The binder covers a patch of 3-hydroxyacyl-ACP dehydratase from Reichenbachiella where short helices and loops meet the edge of a sheet, presenting a mix of nonpolar side chains, exposed backbone and charged groups. It is a minibinder of 63 residues with three helices. All structures and binding effects described here are computed, not measured.

Target sequence: MNNFHDLITFGDLRREEDEYVVPLTIDATHDVFDGHFPQHPVLPGVVTMEVLRRALELATQQKLRLSTAANIKFLGMIDPRATPEMVMRFSVTDSDDGLKVKASLRAAGDDSIVFKQQATFHVY

Starting binder: SNESLAELFFKAIKAAKKIVREGDESKKEEVRELVELFKKEAKKLGVELPPIDYAPFDEVLKR

Structure prediction before any mutation:
């Protein structure tokens, strides 16, 4: 097992109205899936949260840590062999308490939402 | 300063794999400590992760 870098590859970040949009690809052969689970790979929920944090760092060019999470919804299991290509959509609002974020992770093929999160991040 | 939840998860998975693949039971306490820290940090952040994230750890720790 190496790190998140080898598991998720981001494509080009873009803007669509008031959202950032970043495509990503999951490496279905990554070592994490040997333990999660043999023959039935499922992307861990904690990885989807880290995808958002890293996507935010791409968009803002700042080092960010989660301060609090709200309204996290894991809406479906992600089989990286079936849906290796996904899209993260997110909006960011500056506030006195930090960066307030609303995000969804979607399958690229049919735009189905598998993860949603509202959260506050801080610069560190 | 502190490791992210994802970093803790990957450390715990690595330790759990040594138990399963190599029979290295000396890693059991490491898995327990990492999972305990992971749960503490998740609670502090208001994060409730799905049960499937914990399943590999539950499996090696009940043995």
């Amino acid at each position: 097992m190496n790190n998140f870098h080898d598991l998720i590859t981001f494509g080009d970040l873009r803007r669509e109205e008031d959202e950032y949009v970043v495509p990503l690809t999951i490496d279905a052969t990554h070592d994490v899936f040997d333990g999660h689970f043999p023959q039935h790979p499922v992307l861990p929920g904690v990885v989807t949260m880290e995808v958002l944090r890293r996507a935010l760092e791409l968009a803002t060019q700042q080092k960010l840590r989660l301060s609090t999470a709200a309204n996290i919804k894991f809406l479906g299991m992600i089989d990286p062999r079936a849906t290796p290509e996904m899209v993260m959509r997110f909006s960011v609002t500056d506030s006195d308490d930090g960066l307030k974020v609303k995000a969804s992770l979607r399958a690229a093929g049919d735009d189905s939402i598998v993860f949603k999160q509202q959260a506050t991040f801080h610069v560190y | 300063s502190n490791e992210s939840l994802a970093e803790l998860f990957f450390k715990a998975i690595k330790a759990a794999k040594k138990i399963v693949r190599e029979g290295d039971e000396s890693k059991k306490e490491e898995v327990r400590e990492l999972v305990e820290l992971f749960k503490k940090e998740a609670k502090k952040l208001g994060v409730e992760l799905p049960p499937i994230d914990y399943a590999p750890f539950d499996e090696v720790l009940k043995r």

The binder's first helix lies over target Val32, Val46 and Val47. Its second helix and the following loop reach target Leu66, Ile72 and Phe74, and its third helix sits by target His36, Phe37 and Gly45. Each mutant is compared with the parent sequence, meaning the best design up to that point.

The likely effect of F9N is that binding gets weaker. In the first helix, Phe9 rests against target Pro44 and Val46, whereas the small, polar asparagine keeps only Val46. Contacts from binder Pro50 and Ile52 also go, suggesting that the ring helps seat the wider interface. Phe9 stays.

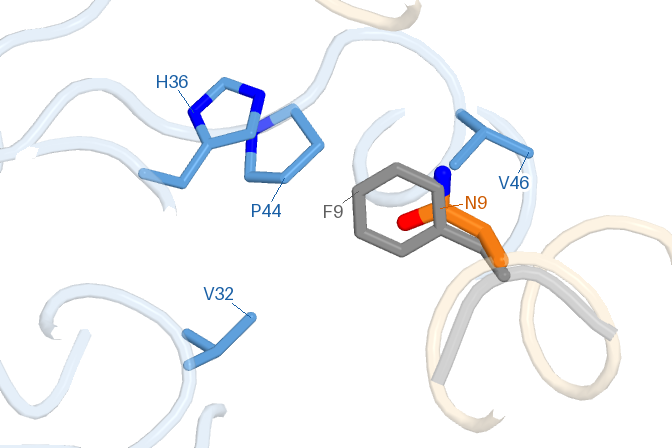
F9N beside target Val32, His36, Pro44 and Val46, with the old side chain gray, the new one orange and target residues blue. Dashes in these pictures mark polar contacts in a single prediction; the discussion ignores those that don't recur across predictions.

Combining L5A, K14A, A16W and I52S gives a tighter predicted hold on the target. Trp16 reaches from the first helix to target Asp34 and Gly35, where alanine had no stable contact. In the third helix, Ser52 gives up isoleucine's packing against target His36, Val42 and Met77 but retains Phe37 and the backbone hydrogen bond to His36. Binder positions 5 and 14 have little or no contact. The added aromatic surface may help, although no swap is isolated. All four enter the parent sequence.

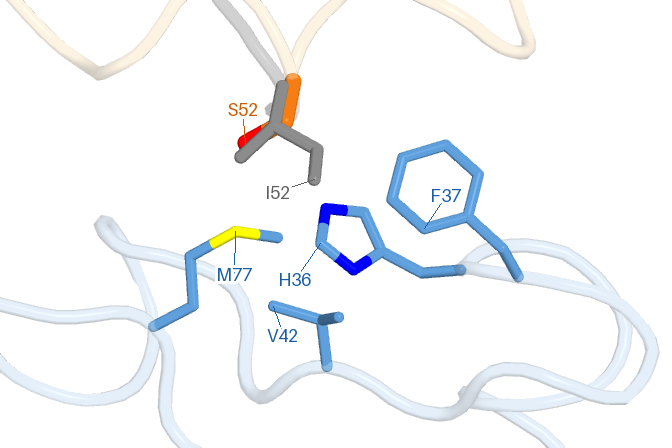
I52S with target His36, Phe37, Val42 and Met77.

When L49G is introduced into the parent sequence, predicted binding declines sharply. Leu49, in the binder's loop, lies against target Val46 and Phe74, while glycine only grazes Phe74. Binder Val47 also leaves target Ile72, and Leu45 loses its backbone hydrogen bond to target Ala69. Removing the side chain probably leaves a hydrophobic gap and slackens the loop, so leucine is kept.

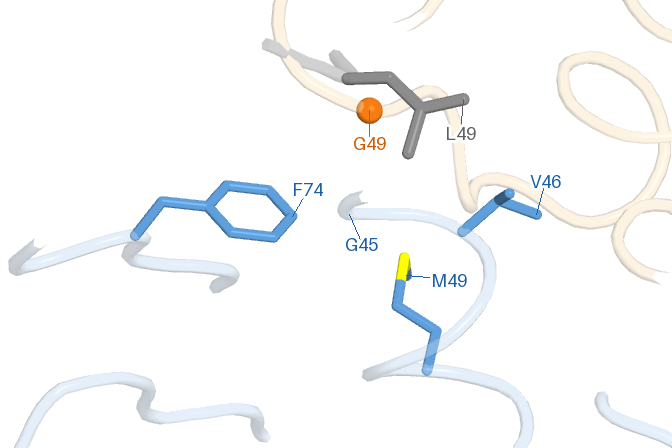
L49G with target Gly45, Val46, Met49 and Phe74.

Carrying P56D, the binder is expected to attach much less firmly. Pro56 in the third helix touches target Gly35 and Phe37, and aspartate retains only Phe37. Trading a rigid, nonpolar ring for a charge beside an aromatic side chain plausibly explains the cost. Pro56 remains.

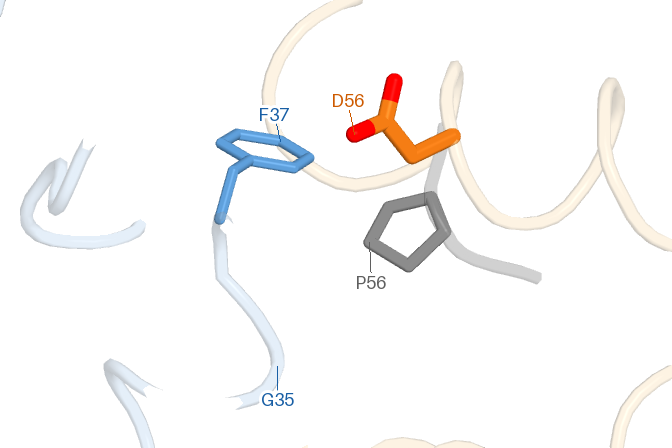
P56D next to target Gly35 and Phe37.

When L49W and P50L are introduced together, the modelled complex is far weaker. Trp49 holds target Val46 but exchanges Phe74 for Met49, and Leu50 keeps Phe74 while losing Gly45. New contacts from binder Lys17 and Arg21 to target Asp31 do not compensate. The loop may fit poorly with extra bulk or without proline's stiffness, and neither swap is retained.

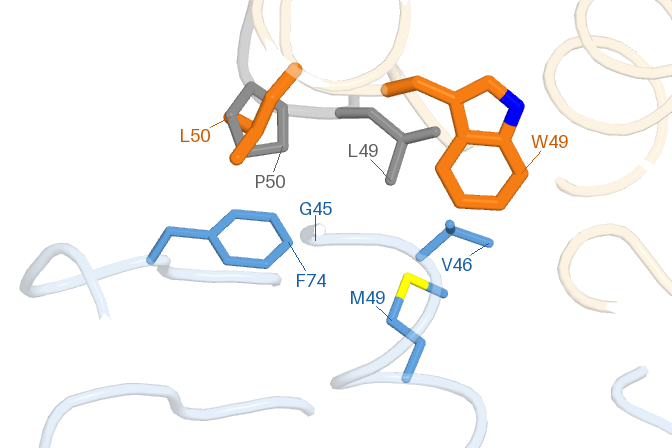
L49W and P50L with target Gly45, Val46, Met49 and Phe74.

The A6V, D53L variant loses much of its predicted affinity. Val6 touches target Glu50 just as alanine does. The larger change is in the third helix, where Asp53 accepts hydrogen bonds from the backbone of target Gly45 and Val46. Leucine cannot do this and rests against target His36, while binder Ser52 loses its hydrogen bond to that histidine. The missing carboxylate is the likelier cause, and the pair is dropped.

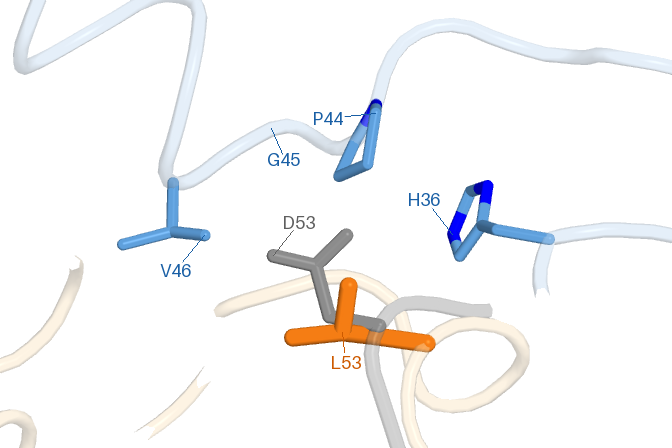
D53L among target His36, Pro44, Gly45 and Val46.

The likely effect of N2I, A14V, K44R and E48R is that binding gets neither stronger nor weaker. These binder positions are peripheral: Ile2 has no stable contact, Val14 brushes target Asn2, Arg44 skims target Leu66 and Ser67, and Arg48 stays marginal to target Phe74. Binder Lys17 and Arg21 gain contacts with target Asp31, while Leu45 loses its bond to target Ala69. The parent sequence stands.

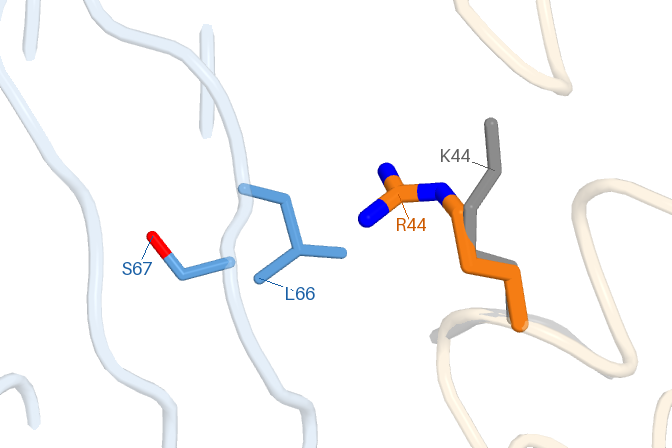
K44R near target Leu66 and Ser67.

With A6L and E48D, the predicted hold is neither tighter nor looser. Leu6 adds target Phe4, Val46 and Val47 to alanine's contact with Glu50, and Asp48 remains at the fringe. However, binder Phe10 loses target Val47, and Leu45 again loses its backbone bond, so the gains may simply be offset. These swaps are not carried forward.

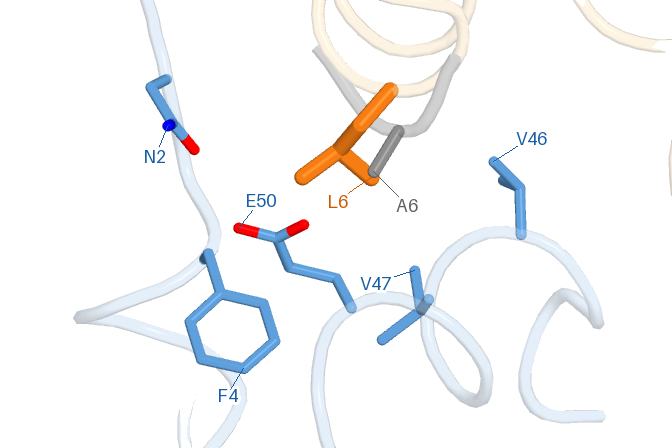
A6L with target Asn2, Phe4, Val46, Val47 and Glu50.

When P50A and D53K enter the parent sequence, computed binding falls steeply. Ala50 loses proline's contacts with target Gly45 and Phe74. Lys53, a hydrogen bond donor in place of an acceptor, leaves the target backbone for Phe37. The whole binder shifts, with Phe9 and Leu49 both losing target Val46. Either swap could contribute, and both are discarded.

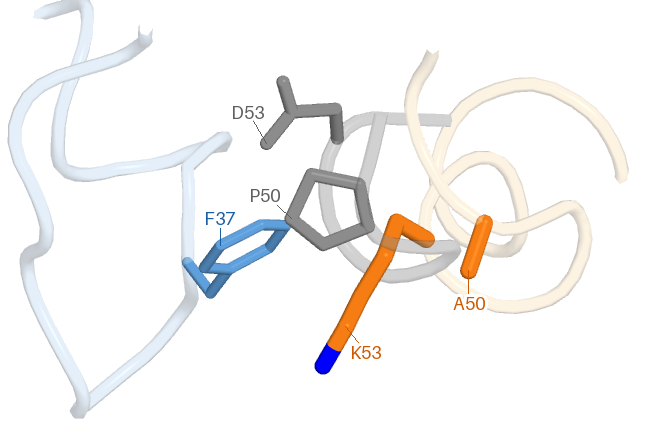
D53K and P50A near target Phe37, with the old binder overlaid on the new pose.

Carrying D53E alone, the binder is predicted to attach far less firmly. Glutamate still bonds to the backbone of target Gly45 and adds a hydrogen bond to His36, but loses the Val46 bond and the Pro44 contact. Binder Ser52 also lets go of target His36 and Phe37. Since the charge is unchanged, the site appears to need aspartate's shorter reach, and Asp53 stays.

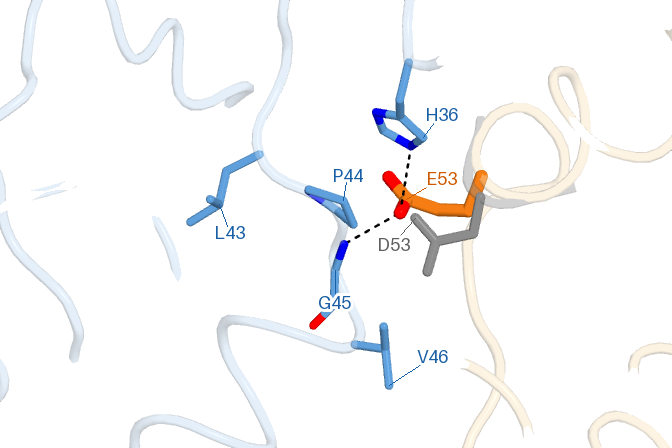
D53E with target His36, Leu43, Pro44, Gly45 and Val46.

When F9G, K17R, L45N and A55G are introduced, the predicted complex is far weaker. The binder cannot be placed reliably, so its new contacts are unknown. In the parent sequence, Phe9 covers target Val32, His36, Pro44 and Val46, Lys17 pairs with target Asp31, Leu45 meets target Leu66, and Ala55 meets target Phe37. Lost nonpolar surface and helix-weakening glycines could both matter. The mutant is set aside.

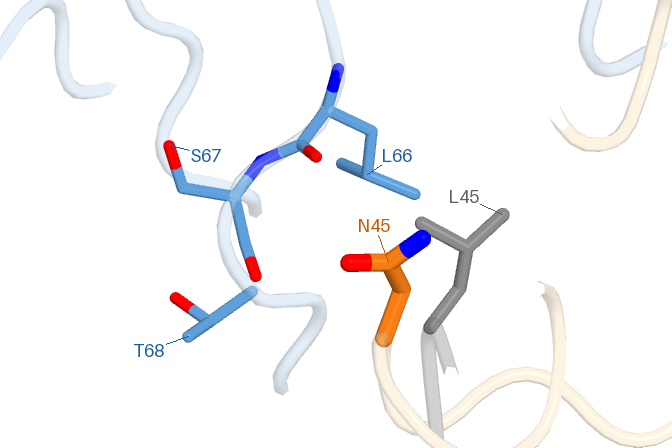
L45N with target Leu66, Ser67 and Thr68.

The A6E, D53E variant shows a large drop in predicted affinity. Glu6 touches target Phe4 and Val46 but brings a negative charge close to target Glu50. Glu53 again bonds to target His36 and Gly45 while missing Val46. Because D53E is very costly alone, any added penalty from repulsion is uncertain. Neither swap is kept.

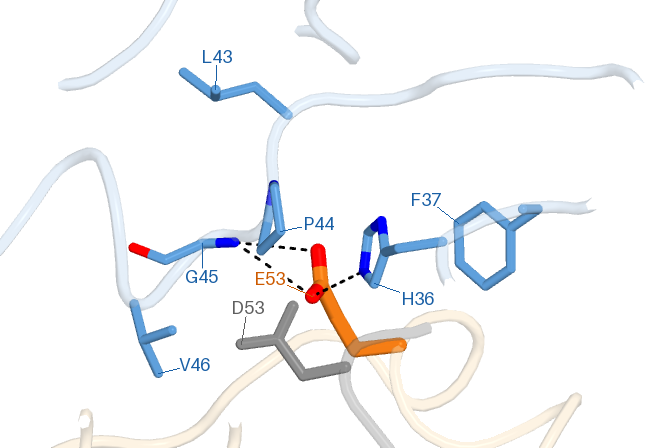
D53E with target His36, Phe37, Pro44, Gly45 and Val46.

The likely effect of F9V, S52V, D53I and A55V is that binding gets much weaker. Val9 reaches only target Val46, Val52 loses the backbone bond to target His36, Ile53 cannot bond to target Gly45 or Val46, and Val55 leaves target Phe37. The result agrees with the earlier losses at binder positions 9 and 53, though blame cannot be divided. The parent sequence is unchanged.

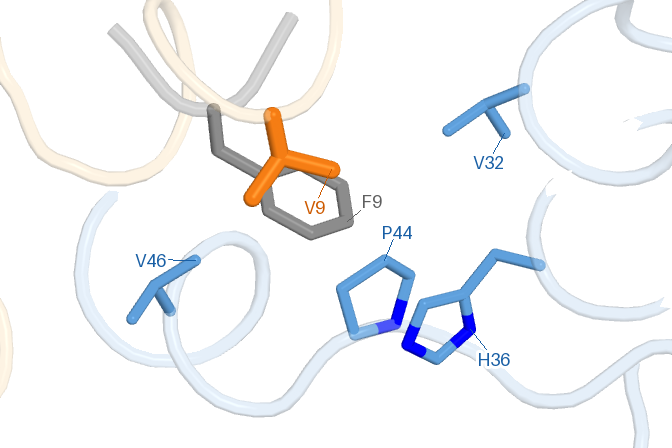
F9V with target Val32, His36, Pro44 and Val46.

Swapping in F10W tightens the predicted hold. In the first helix, Phe10 contacts target Asn3, Phe4, Leu7, Val32 and Val47. Tryptophan keeps most of these and extends to His30, suggesting that the larger ring fills this hollow better. Binder Phe9 also gains target Val47, binder Asn2 makes a backbone hydrogen bond to target Arg65, and Arg21 pairs with target Asp31, although Pro56 loses target Phe37. Trp10 joins the parent sequence.

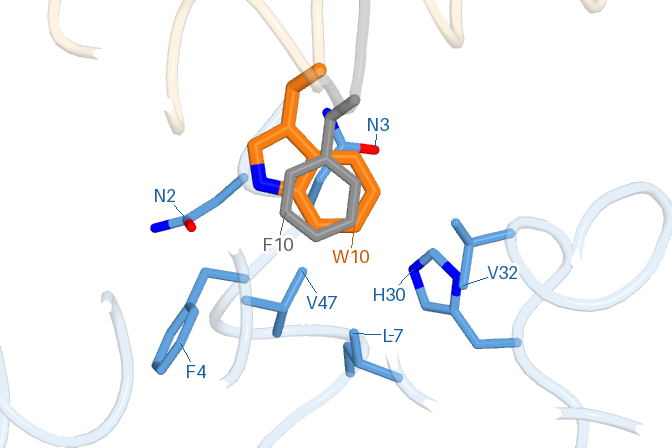
F10W with target Asn3, Phe4, Leu7, His30, Val32 and Val47.

When S52G and D58E are introduced into the parent sequence, predicted binding improves. Gly52 loses target Phe37 but preserves the bond to His36, which needs only backbone atoms. Binder position 58 has no stable contact with either side chain. Binder Trp16, Leu49 and Ala55 each lose some packing, so the contacts do not explain the gain. Both swaps are carried forward.

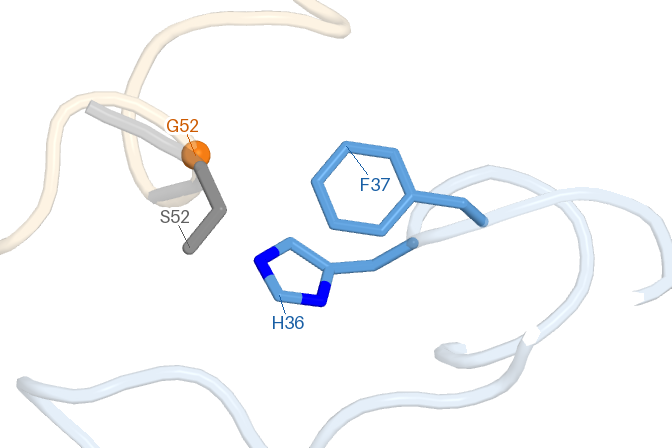
S52G beside target His36 and Phe37.

Carrying K17R and V60L, the binder is expected to attach about as firmly as before. Arg17 keeps lysine's salt bridge to target Asp31, adds another to Asp34 and bonds to the Asp31 backbone, while binder Arg21 stops packing against Asp31. Leu60 stays clear of the target. Extra polar contacts at this rim may be worth little in competition with water, and the swaps are not adopted.

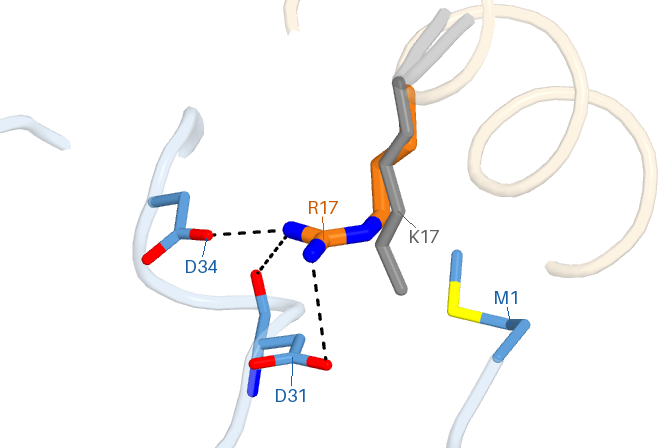
K17R with target Met1, Asp31 and Asp34.

When A6I and K17R are introduced, the modelled complex is essentially no different. Ile6 adds target Val46 and Val47, but binder Phe9 loses Val47, echoing the trade seen with Leu6. Arg17 keeps the salt bridge to target Asp31 and bonds to target Asn3, and binder Leu49 regains target Phe74. Both positions appear tolerant of these swaps, and the parent sequence stands.

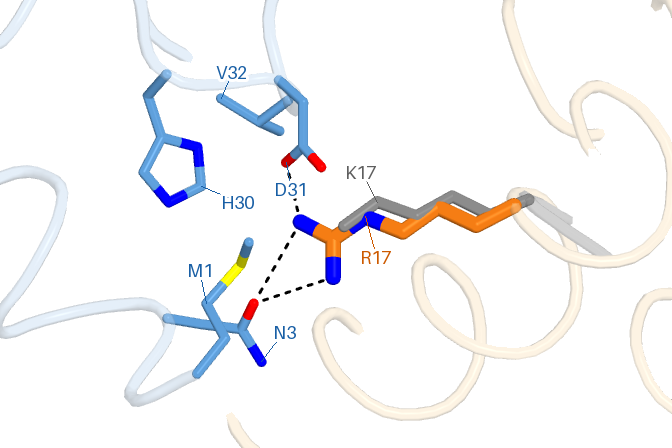
K17R with target Asn3, His30, Asp31 and Val32.

The E3H, A5G, F9N, R21E variant loses a great deal of predicted affinity, and no dependable binding position emerges. Binder Glu3 and Ala5 are marginal contacts in the parent sequence. F9N, already unfavorable alone, removes the ring over target Val32, Pro44, Val46 and Val47, while R21E puts an acid where arginine pairs with target Asp31 and Asp34. These two swaps are the likeliest causes, and the mutant is discarded.

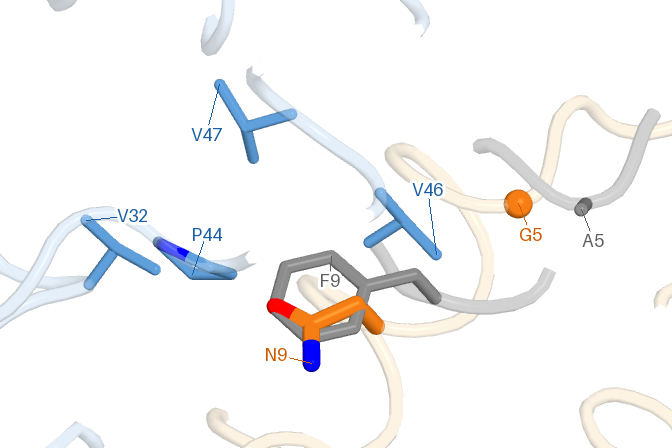
F9N and A5G with target Val32, Pro44, Val46 and Val47.

The best design overall carries L5A, F10W, K14A, A16W, I52G and D58E. It is predicted to bind far better than the starting binder, with a confidently modelled interface.

Final binder: SNESAAELFWKAIAAWKKIVREGDESKKEEVRELVELFKKEAKKLGVELPPGDYAPFEEVLKR

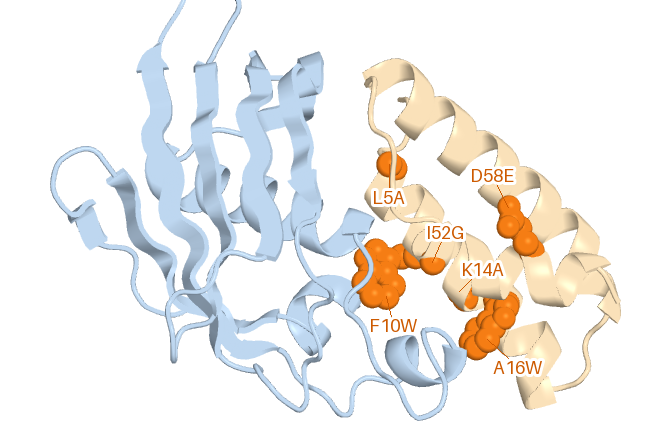
The final complex, with the target pale blue, the binder pale orange and side chains that differ from the start as orange spheres.

The predictions favor a binder that pairs aromatic packing with a precisely placed polar anchor. Phe9 and Trp10 cover the nonpolar surface around target Val32, Val46 and Val47, and Asp53 bonds to the backbone of target Gly45 and Val46, a role that even glutamate fills poorly. Leucine at binder position 49 suits target Val46, while prolines at 50 and 56 lie against target Gly45 and Gly35, respectively. Tryptophan at 16 and a small residue at 52 that keeps its backbone bond to target His36 are also favored, though each arose alongside other swaps. Basic side chains at binder positions 17 and 21 complement target Asp31 and Asp34.

The predictions argue against shrinking binder Phe9 or Leu49, replacing Asp53, or putting aspartate at 56. More tentatively, they disfavor enlarging the loop residues at 49 and 50 together, or placing acids at 6 and 21, opposite the target's own acids. Larger nonpolar residues at 6 and arginine at 17 add contacts without a clear predicted gain.